Side-chain swaps in a nanobody against lipoate--protein ligase

The target is a lipoate--protein ligase from Lactobacillaceae, or possibly just one domain of it. The site takes in a strand near the start of the chain, a helix near the end, and neighboring loops. All outcomes here are predictions from modeled complexes of target and binder, so neither structures nor binding have been measured.

Target sequence: MAQISYTLSNHQLKGIRLSGDLFSNLDRDSFESALIGTVFDQKTISEIITNQLDTAPIMGISADQLTSMLFSSELN

Starting nanobody: QVQLQESGGGLVQAGGSLRLSCAASGTISSSSLSGWYRQAPGKQREWVAGINSGGRTNYADFVKGRFTISRDNAKNTVFLQMNSLKPEDTAVYYCNRAEREGYDIKIPWGKGTQVTVSS

Backbone model:
């Protein structure tokens, strides 16, 4: 199982952690560092996630799906 | 937390059909995405089909209309109907169901079910 845990504060993504089996060679530290401290804005977050997953996906969720889950109560 | 169990795999001749099931148990949210993936020996796991919470379906190009994903919300079960099976469809088939619960996004996987297609 893979898991993505995050925290929000002051309109910012204060923390994000990838854990479990991603079935890829994604550099988790780079992914987390690119997102931590960013403004929690859908366009900003979408661009970062798309760029980070372009070469190494998280199996079971696309960049667009992950972004939608972070900003919506419903899945696309 | 959702737990997944695949079933319905087996040995079938080329041109045959199988119906895979992915039963979900535990707490299930309305914000879920379901998908089928497969992994042949020596290959990376690859996406086969997906169905979102609204029932919209998507398929990998190699499916070519041979497979159909569907869901039964009352049974919390997702299905993959596989028709016109070919030897290259031989793989372990896995389901997943991505869910958000609060500030956690969980992507659980089943144990997989073996599909073997003989020529």
């Amino acid at each position: 199982m893979a898991q993505i845990s995050y925290t929000l504060s002051n309109h910012q993504l204060k923390g994000i952690r990838l854990s479990g089996d991603l079935f890829s060679n994604l550099d988790r530290d780079s992914f987390e560092s690119a997102l931590i401290g960013t403004v929690f804005d859908q366009k900003t977050i979408s661009e970062i996630i798309t760029n980070q997953l372009d070469t190494a996906p998280i199996m079971g969720i696309s960049a667009d799906q992950l972004t939608s889950m972070l900003f919506s109560s419903e899945l696309n | 937390q959702v737990q997944l169990q695949e079933s319905g795999g087996g040995l079938v001749q080329a041109g045959g059909s199988l119906r895979l099931s992915c039963a979900a148990s535990g707490t299930i949210s309305s914000s879920s995405l379901s998908g089928w993936y497969r992994q042949a020996p020596g290959k990376q796991r690859e996406w086969v089909a997906g169905i979102n919470s609204g029932g919209r379906t998507n398929y990998a190009d190699f499916v070519k209309g041979r497979f159909t994903i569907s869901r039964d919300n009352a049974k919390n079960t997702v299905f993959l109907q596989m028709n016109s099976l070919k030897p290259e469809d031989t793989a372990v088939y896995y389901c997943n169901r991505a869910e958000r619960e609060g500030y956690d996004i969980k992507i659980p996987w089943g144990k997989g079910t073996q599909v073997t297609v003989s020529s």

Numbering runs sequentially along each chain, without an antibody scheme. The nanobody's CDR3 loop pairs with the target strand at A2, I4 and Y6, its CDR1 lies near target Q65 and L75, and its framework covers target F23, M59 and G60.

Every swap is in the nanobody. Each mutant is built from and compared with the working design, the best so far.

1. What happens with L33N, K106M and I107W? L33 touches target Q65 and L75, and K106 touches target Q3. I107 pairs its backbone with target A2 and rests against A2, G60 and I61. The result is a large predicted loss, and the mutant cannot be placed reliably. Tryptophan may be too bulky at 107, though any of the swaps could be responsible.

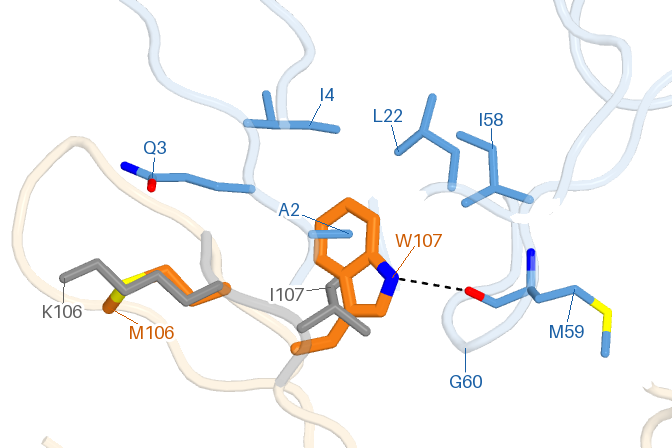
I107W and K106M near target A2, Q3 and G60, with old side chains gray, new ones orange and target residues blue. In every panel, a dashed line is a polar contact in that particular model; the discussion ignores those that don't recur across predictions.

2. How do Y103F, D104P and I107L fare? Y103 pairs its backbone with target Y6 and leans on Y6 and L8, D104 hydrogen-bonds to target Q3 and S5, and I107 sits by target A2. A large loss is predicted, with no dependable model of the complex. Proline is a plausible cause, since it lacks a backbone NH and tends to disrupt strands.

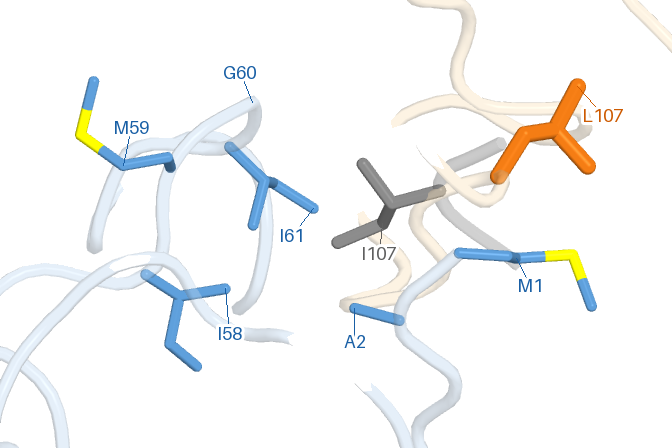
I107L, overlaid on the earlier pose, near target A2, G60 and I61.

3. What about L33F, R100N and G102H? L33 meets target Q65 and L75, and G102 grazes target Y6. R100 lies against target M69 and hydrogen-bonds to the backbone of M69, L70 and S72. This mutant shows a large predicted loss and an uncertain placement. Asparagine may be too short to reach the backbone groups that arginine does.

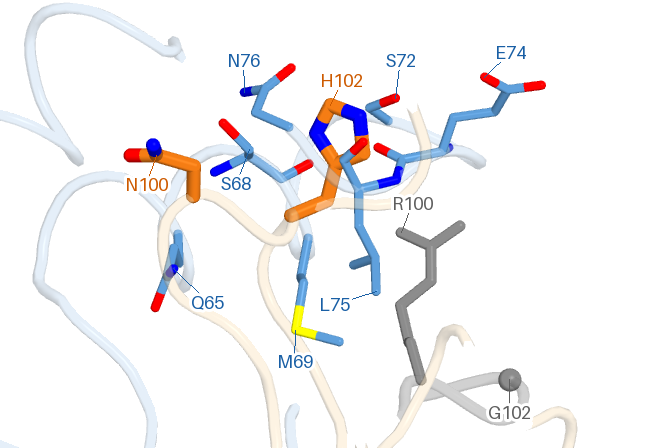
R100N and G102H, overlaid on the earlier pose, with target M69, S72 and L75.

4. Where do S32Y and K106T lead? S32 only brushes target L75, while K106 rests on target Q3. The pair brings a predicted gain and becomes the working design. Y32 still just brushes L75, and T106 touches target M1 as well as Q3. Threonine favors strands and may steady CDR3, but neither swap is tested alone.

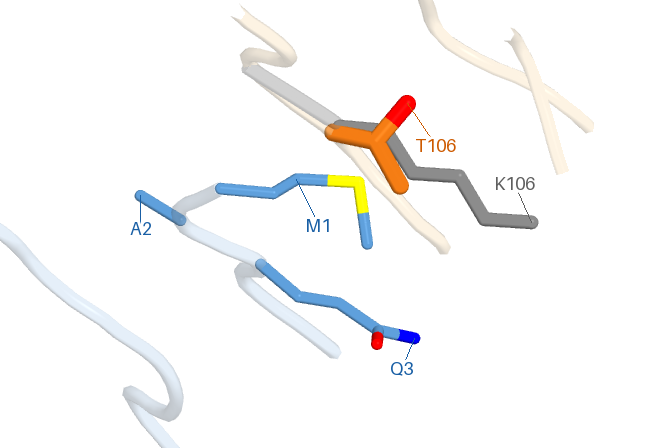
K106T beside target M1, A2 and Q3.

5. What does L33Y do by itself? The leucine contacts target Q65 and L75. The answer is a predicted gain, and the swap is kept. Y33 retains those partners, reaches target M69 and hydrogen-bonds to target S68. Nanobody S31 also settles against L75, while nanobody A98 draws away from M69. The larger ring probably covers more of the helix, with its hydroxyl supplying a polar contact that leucine cannot.

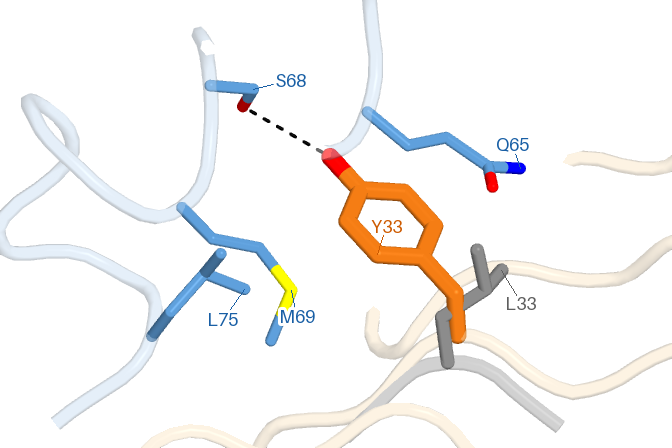
L33Y among target Q65, S68, M69 and L75.

6. How does the design respond to R100F, Y103R, D104T and I107V? R100 now hydrogen-bonds to the target backbone at M69 and S72. Y103, D104 and I107 line the target strand at Y6, Q3 and S5, and A2, respectively. The predicted loss is large, and no trustworthy arrangement emerges. Phenylalanine cannot make arginine's side-chain hydrogen bonds, which may matter, but the blame cannot be assigned.

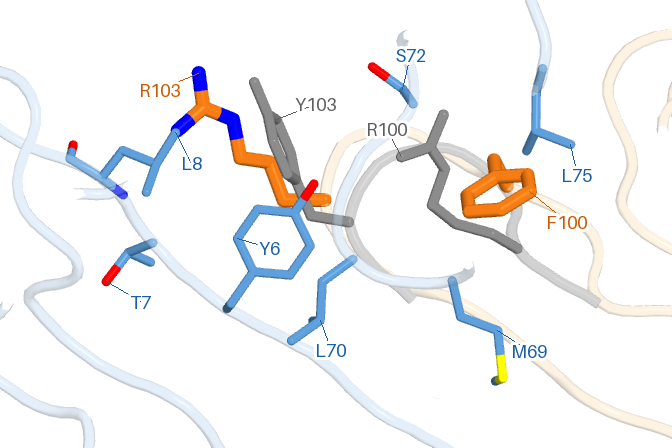
R100F and Y103R near target Y6, L8, M69 and S72.

7. What comes of I28T, S31I, Y32S and D104P? I28 has no lasting target contact, S31 touches target L75, Y32 skims it, and D104 hydrogen-bonds to target Q3 and S5. They give a large predicted loss, leaving the binding position unresolved. Proline at 104 is again a suspect, as is removing the ring at 32.

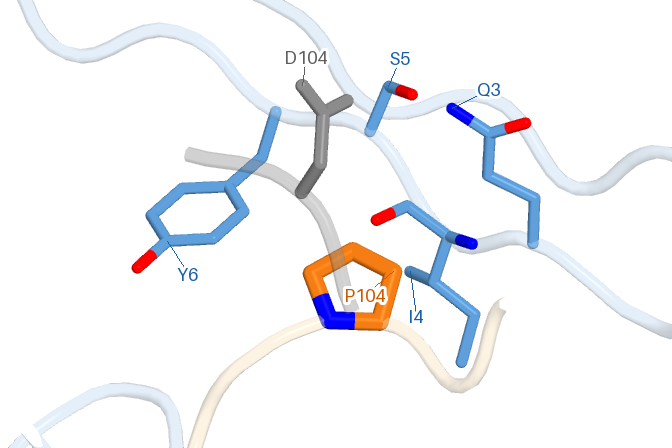
D104P, overlaid on the earlier pose, beside target Q3, I4, S5 and Y6.

8. What is the effect of S31K, E99M and R100V? S31 rests on target L75, E99 grazes target M69, and R100 hydrogen-bonds to the target backbone at M69 and S72. Here the prediction is a large loss. V100 still touches M69 but makes no hydrogen bonds, K31 only skims target S72 and E74, and M99 remains marginal. Nanobody Q1 and I107 lose touch with target M1 and G60, respectively. The missing bonds at 100 are a likely contributor.

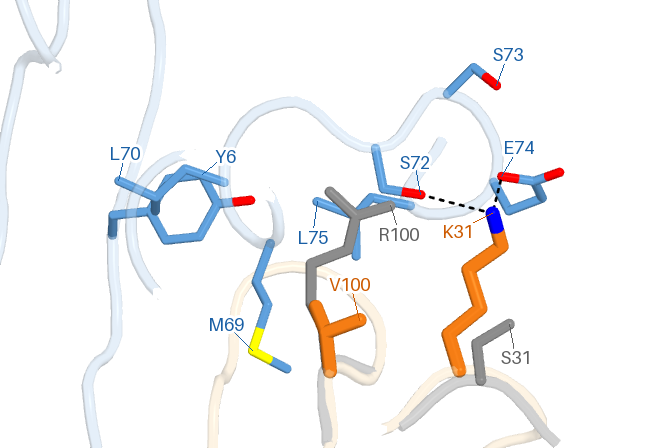
R100V and S31K near target M69, S72, E74 and L75.

9. How do A98I and G102Y turn out? A98 is only just within reach of target G60, I61 and M69, and G102 of target Y6. A large predicted loss follows, without a credible model of binding. Isoleucine's branch near the backbone may fit poorly, or the loop may need glycine's flexibility at 102.

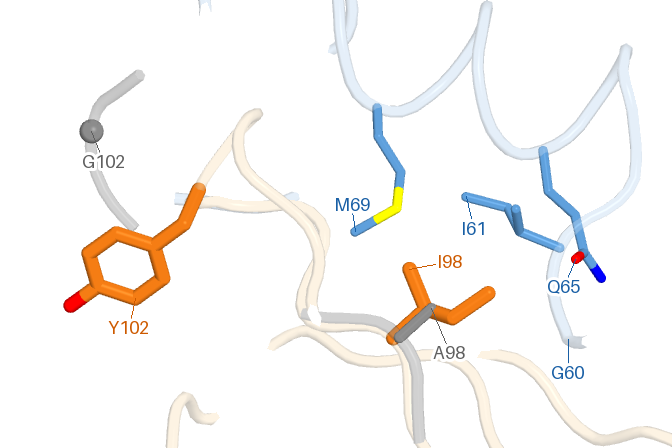
A98I and G102Y, overlaid on the earlier pose, with target G60, I61, Q65 and M69.

10. What about S29D, G102L, I107A and P108Y together? S29 has no regular target partner, and G102 brushes target Y6. I107 contacts target A2, G60 and I61, and P108 lies on target M1. The outcome is a large predicted loss, with the nanobody's position in doubt. Alanine could leave a cavity at 107, and this mutant also gives up the glycine at 102.

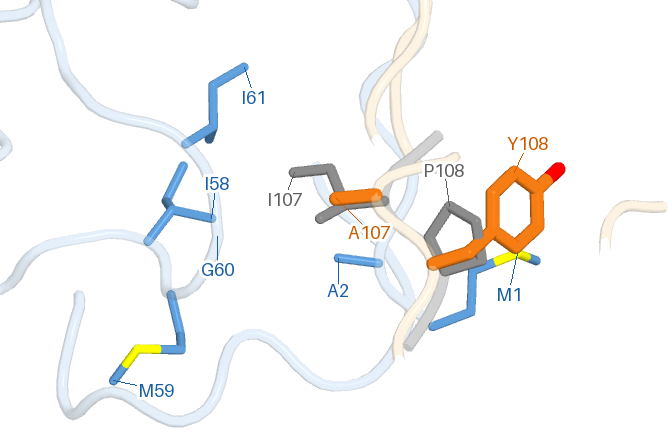
I107A and P108Y, overlaid on the earlier pose, near target M1, A2 and I61.

11. What does Y32I do alone? The tyrosine makes only glancing contact with target L75. This single swap causes a large predicted loss. I32 touches target M69, and the interface shifts. Nanobody Y33 trades its hydrogen bond to target S68 for one to the G60 backbone, nanobody S31 leaves L75, and nanobody Y37 leaves target M59. Framework R45 and W47 pick up target F23 and G60. Y32 may therefore help position the nanobody despite its light contact.

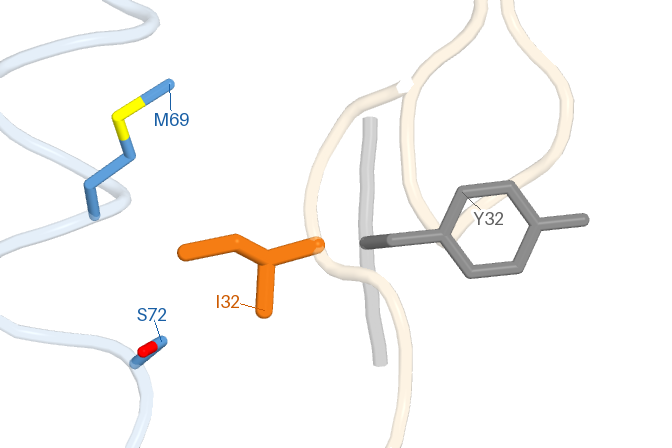
Y32I near target M69 and S72.

12. How do I105V and I107V compare? I105 pairs its backbone with target I4 and nestles against M69 and L70, while I107 pairs with target A2 and meets G60 and I61. The mutant registers a large predicted loss and has no reliable placement. Valine suits strands, so the likelier problem is that the shorter side chains underfill the space between target strand and helix.

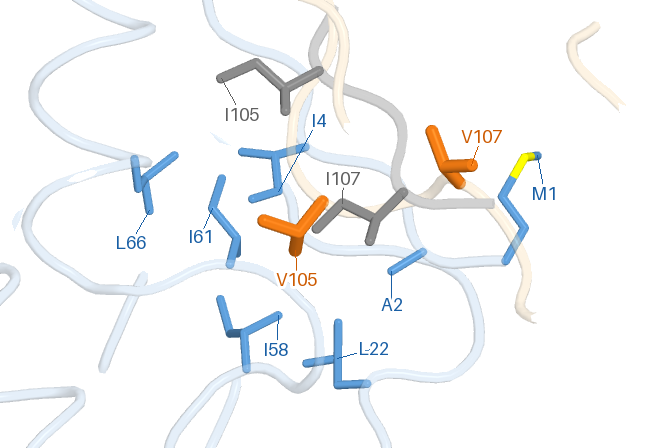
I105V and I107V, overlaid on the earlier pose, among target A2, I4, I61 and L66.

13. What follows from N96V and Y103K? N96 hydrogen-bonds to the backbone of target G60, and Y103 pairs with target Y6 while covering Y6 and L8. Again a large loss is predicted, and the complex is poorly defined. Valine lacks the amide for the G60 bond and lysine lacks a flat ring, so either could be the cause.

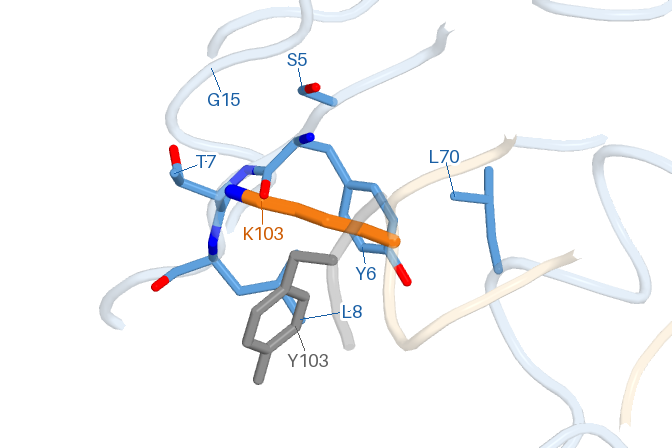
Y103K, overlaid on the earlier pose, near target Y6 and L8.

14. How do Y33W, D104W and T106L play out? Y33 touches target Q65, M69 and L75 and hydrogen-bonds to S68. D104 bonds to target Q3 and S5, and T106 touches Q3. Together they produce a large predicted loss, with no convincing fit. The tryptophans may crowd the interface, and all three swaps remove polar oxygens.

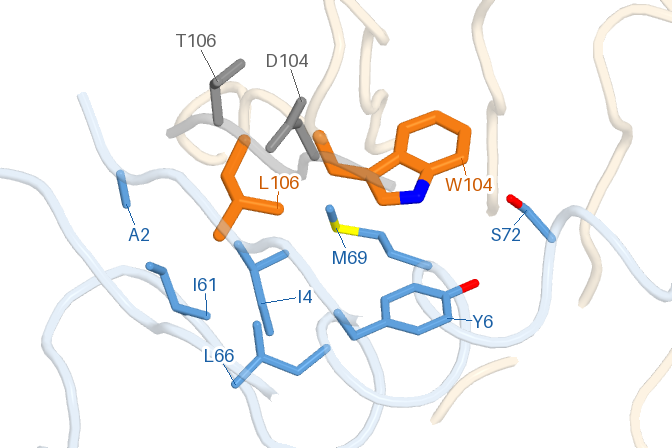
D104W and T106L, with target A2, I4, Y6 and M69.

15. What happens with Y32F, Y103F and I105V? Y32 skims target L75, Y103 lies along target Y6 and L8, and I105 contacts target I4, M69 and L70. These small changes amount to a large predicted loss and an unsettled placement. Neither tyrosine shows a side-chain hydrogen bond to the target, so the contacts do not explain a need for the hydroxyls. Valine at 105, shared with mutant 12, is a candidate.

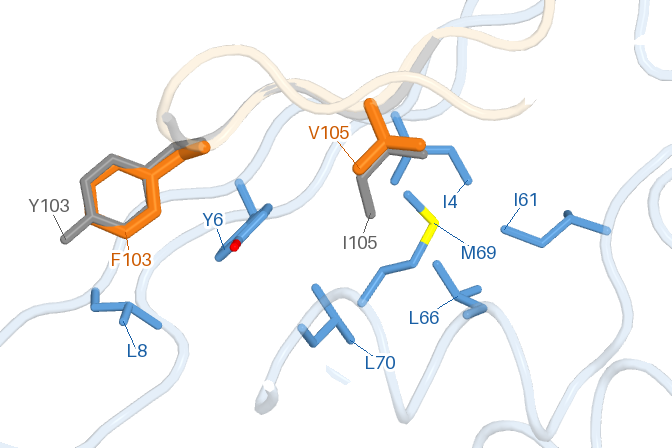
I105V and Y103F, overlaid on the earlier pose, near target I4, Y6, L8 and L70.

16. Where do A98L, R100K and D104T take the design? A98 grazes target G60, I61 and M69. R100 bonds to the target backbone at M69 and S72, and D104 to target Q3 and S5. There is a predicted gain, and all three enter the working design. L98 fits against target I61, Q65 and M69. K100 keeps the backbone bonds and adds a hydrogen bond to target Y6, while T104 keeps the S5 bond and rests on Q3. Nanobody Y32 gains M69, although Y33 loses M69 and S68, and S31 loses L75. Leucine plausibly fills a hydrophobic gap while lysine links strand and helix, but the credit cannot be divided.

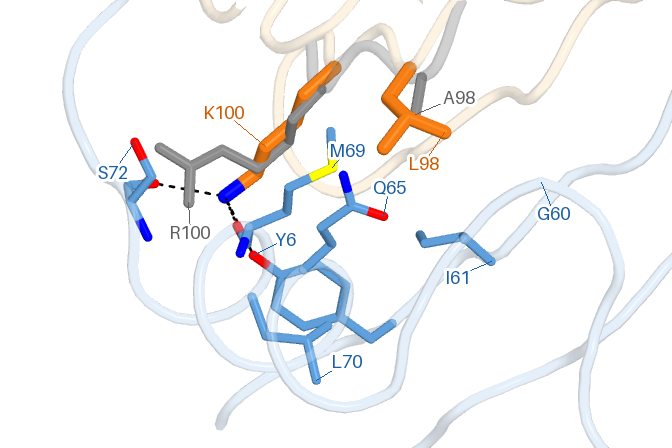
R100K and A98L among target Y6, I61, Q65, M69 and S72.

17. What do I28T, S29F, S31I and S34N change? S31 just brushes target N76, and the other three have no steady contact. A predicted gain makes this mutant the working design. None of the new side chains holds onto the target, but nanobody R45 meets target F23 and K100 gains a hydrogen bond to target S72. The contacts offer no direct explanation, and the effect may come through the shape of CDR1.

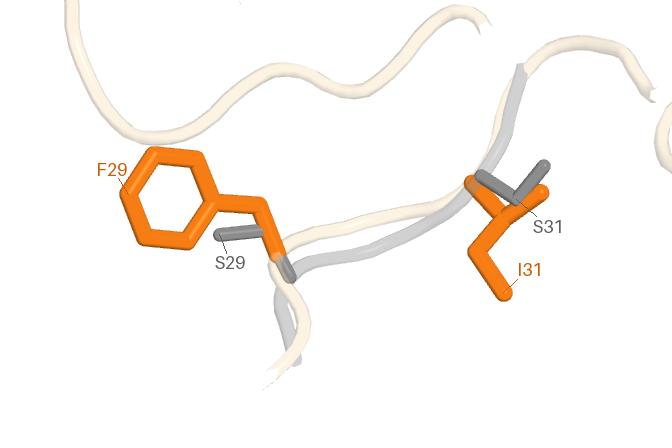
S31I and S29F, with no target residue close enough to draw.

18. What results from T28I, Y32L and K100R? T28 is clear of the target, and Y32 now lies against target M69, S72 and L75. K100 hydrogen-bonds to target Y6, S72 and the M69 backbone. The mutant comes out as a predicted loss and is set aside. L32 keeps only M69. R100 retains the M69 backbone bond but loses Y6 and merely touches S72, and nanobody R45 leaves target F23. Reduced coverage at 32 and lost bonds at 100 may both contribute.

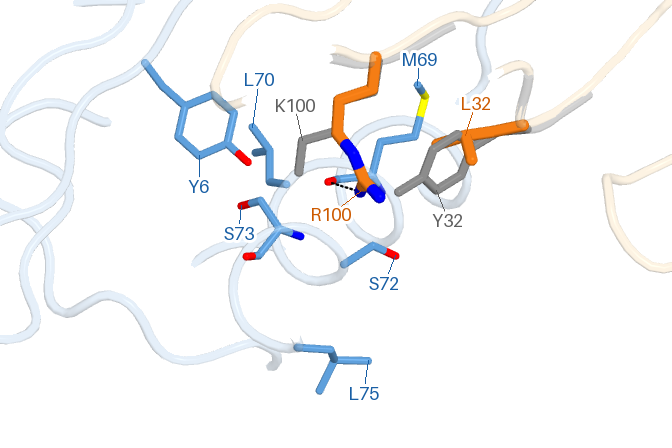
K100R and Y32L near target Y6, M69, S72 and L75.

The best design overall is mutant 17, a large predicted gain over the start, with a confidently modeled interface. It carries I28T, S29F, S31I, S32Y, L33Y, S34N, A98L, R100K, D104T and K106T.

Final nanobody: QVQLQESGGGLVQAGGSLRLSCAASGTTFSIYYNGWYRQAPGKQREWVAGINSGGRTNYADFVKGRFTISRDNAKNTVFLQMNSLKPEDTAVYYCNRLEKEGYTITIPWGKGTQVTVSS

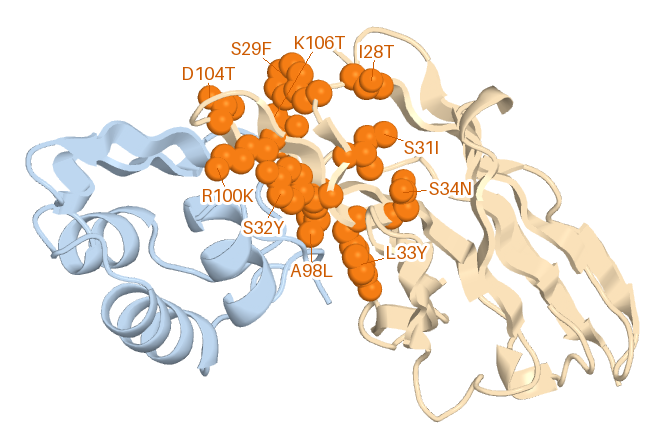
The final complex, with the target pale blue, the nanobody pale orange and side chains that differ from the start as orange spheres.

What does this target want from a binder? The predictions favor a CDR3 strand that pairs with target A2, I4 and Y6, using tyrosine at 103 and isoleucines at 105 and 107. Threonines at 104 and 106 suit the side facing target Q3 and S5.

Around target M69, the models favor leucine at nanobody position 98 and a long hydrogen-bond donor at 100, with lysine also reaching target Y6. Tyrosines at 32 and 33 cover target L75 and have the only support from single swaps. Nanobody N96 bonds to the target G60 backbone, N52 bonds to the L75 backbone, and framework Y37, R45 and W109 cover the patch formed by target F23, M59 and G60.

The predictions argue against an aliphatic side chain at 32, proline or tryptophan at 104, short or nonpolar residues at 100, and replacing nanobody G102, Y103, I105 or I107. Apart from Y32I, these warnings come from combined swaps and remain tentative for any one position.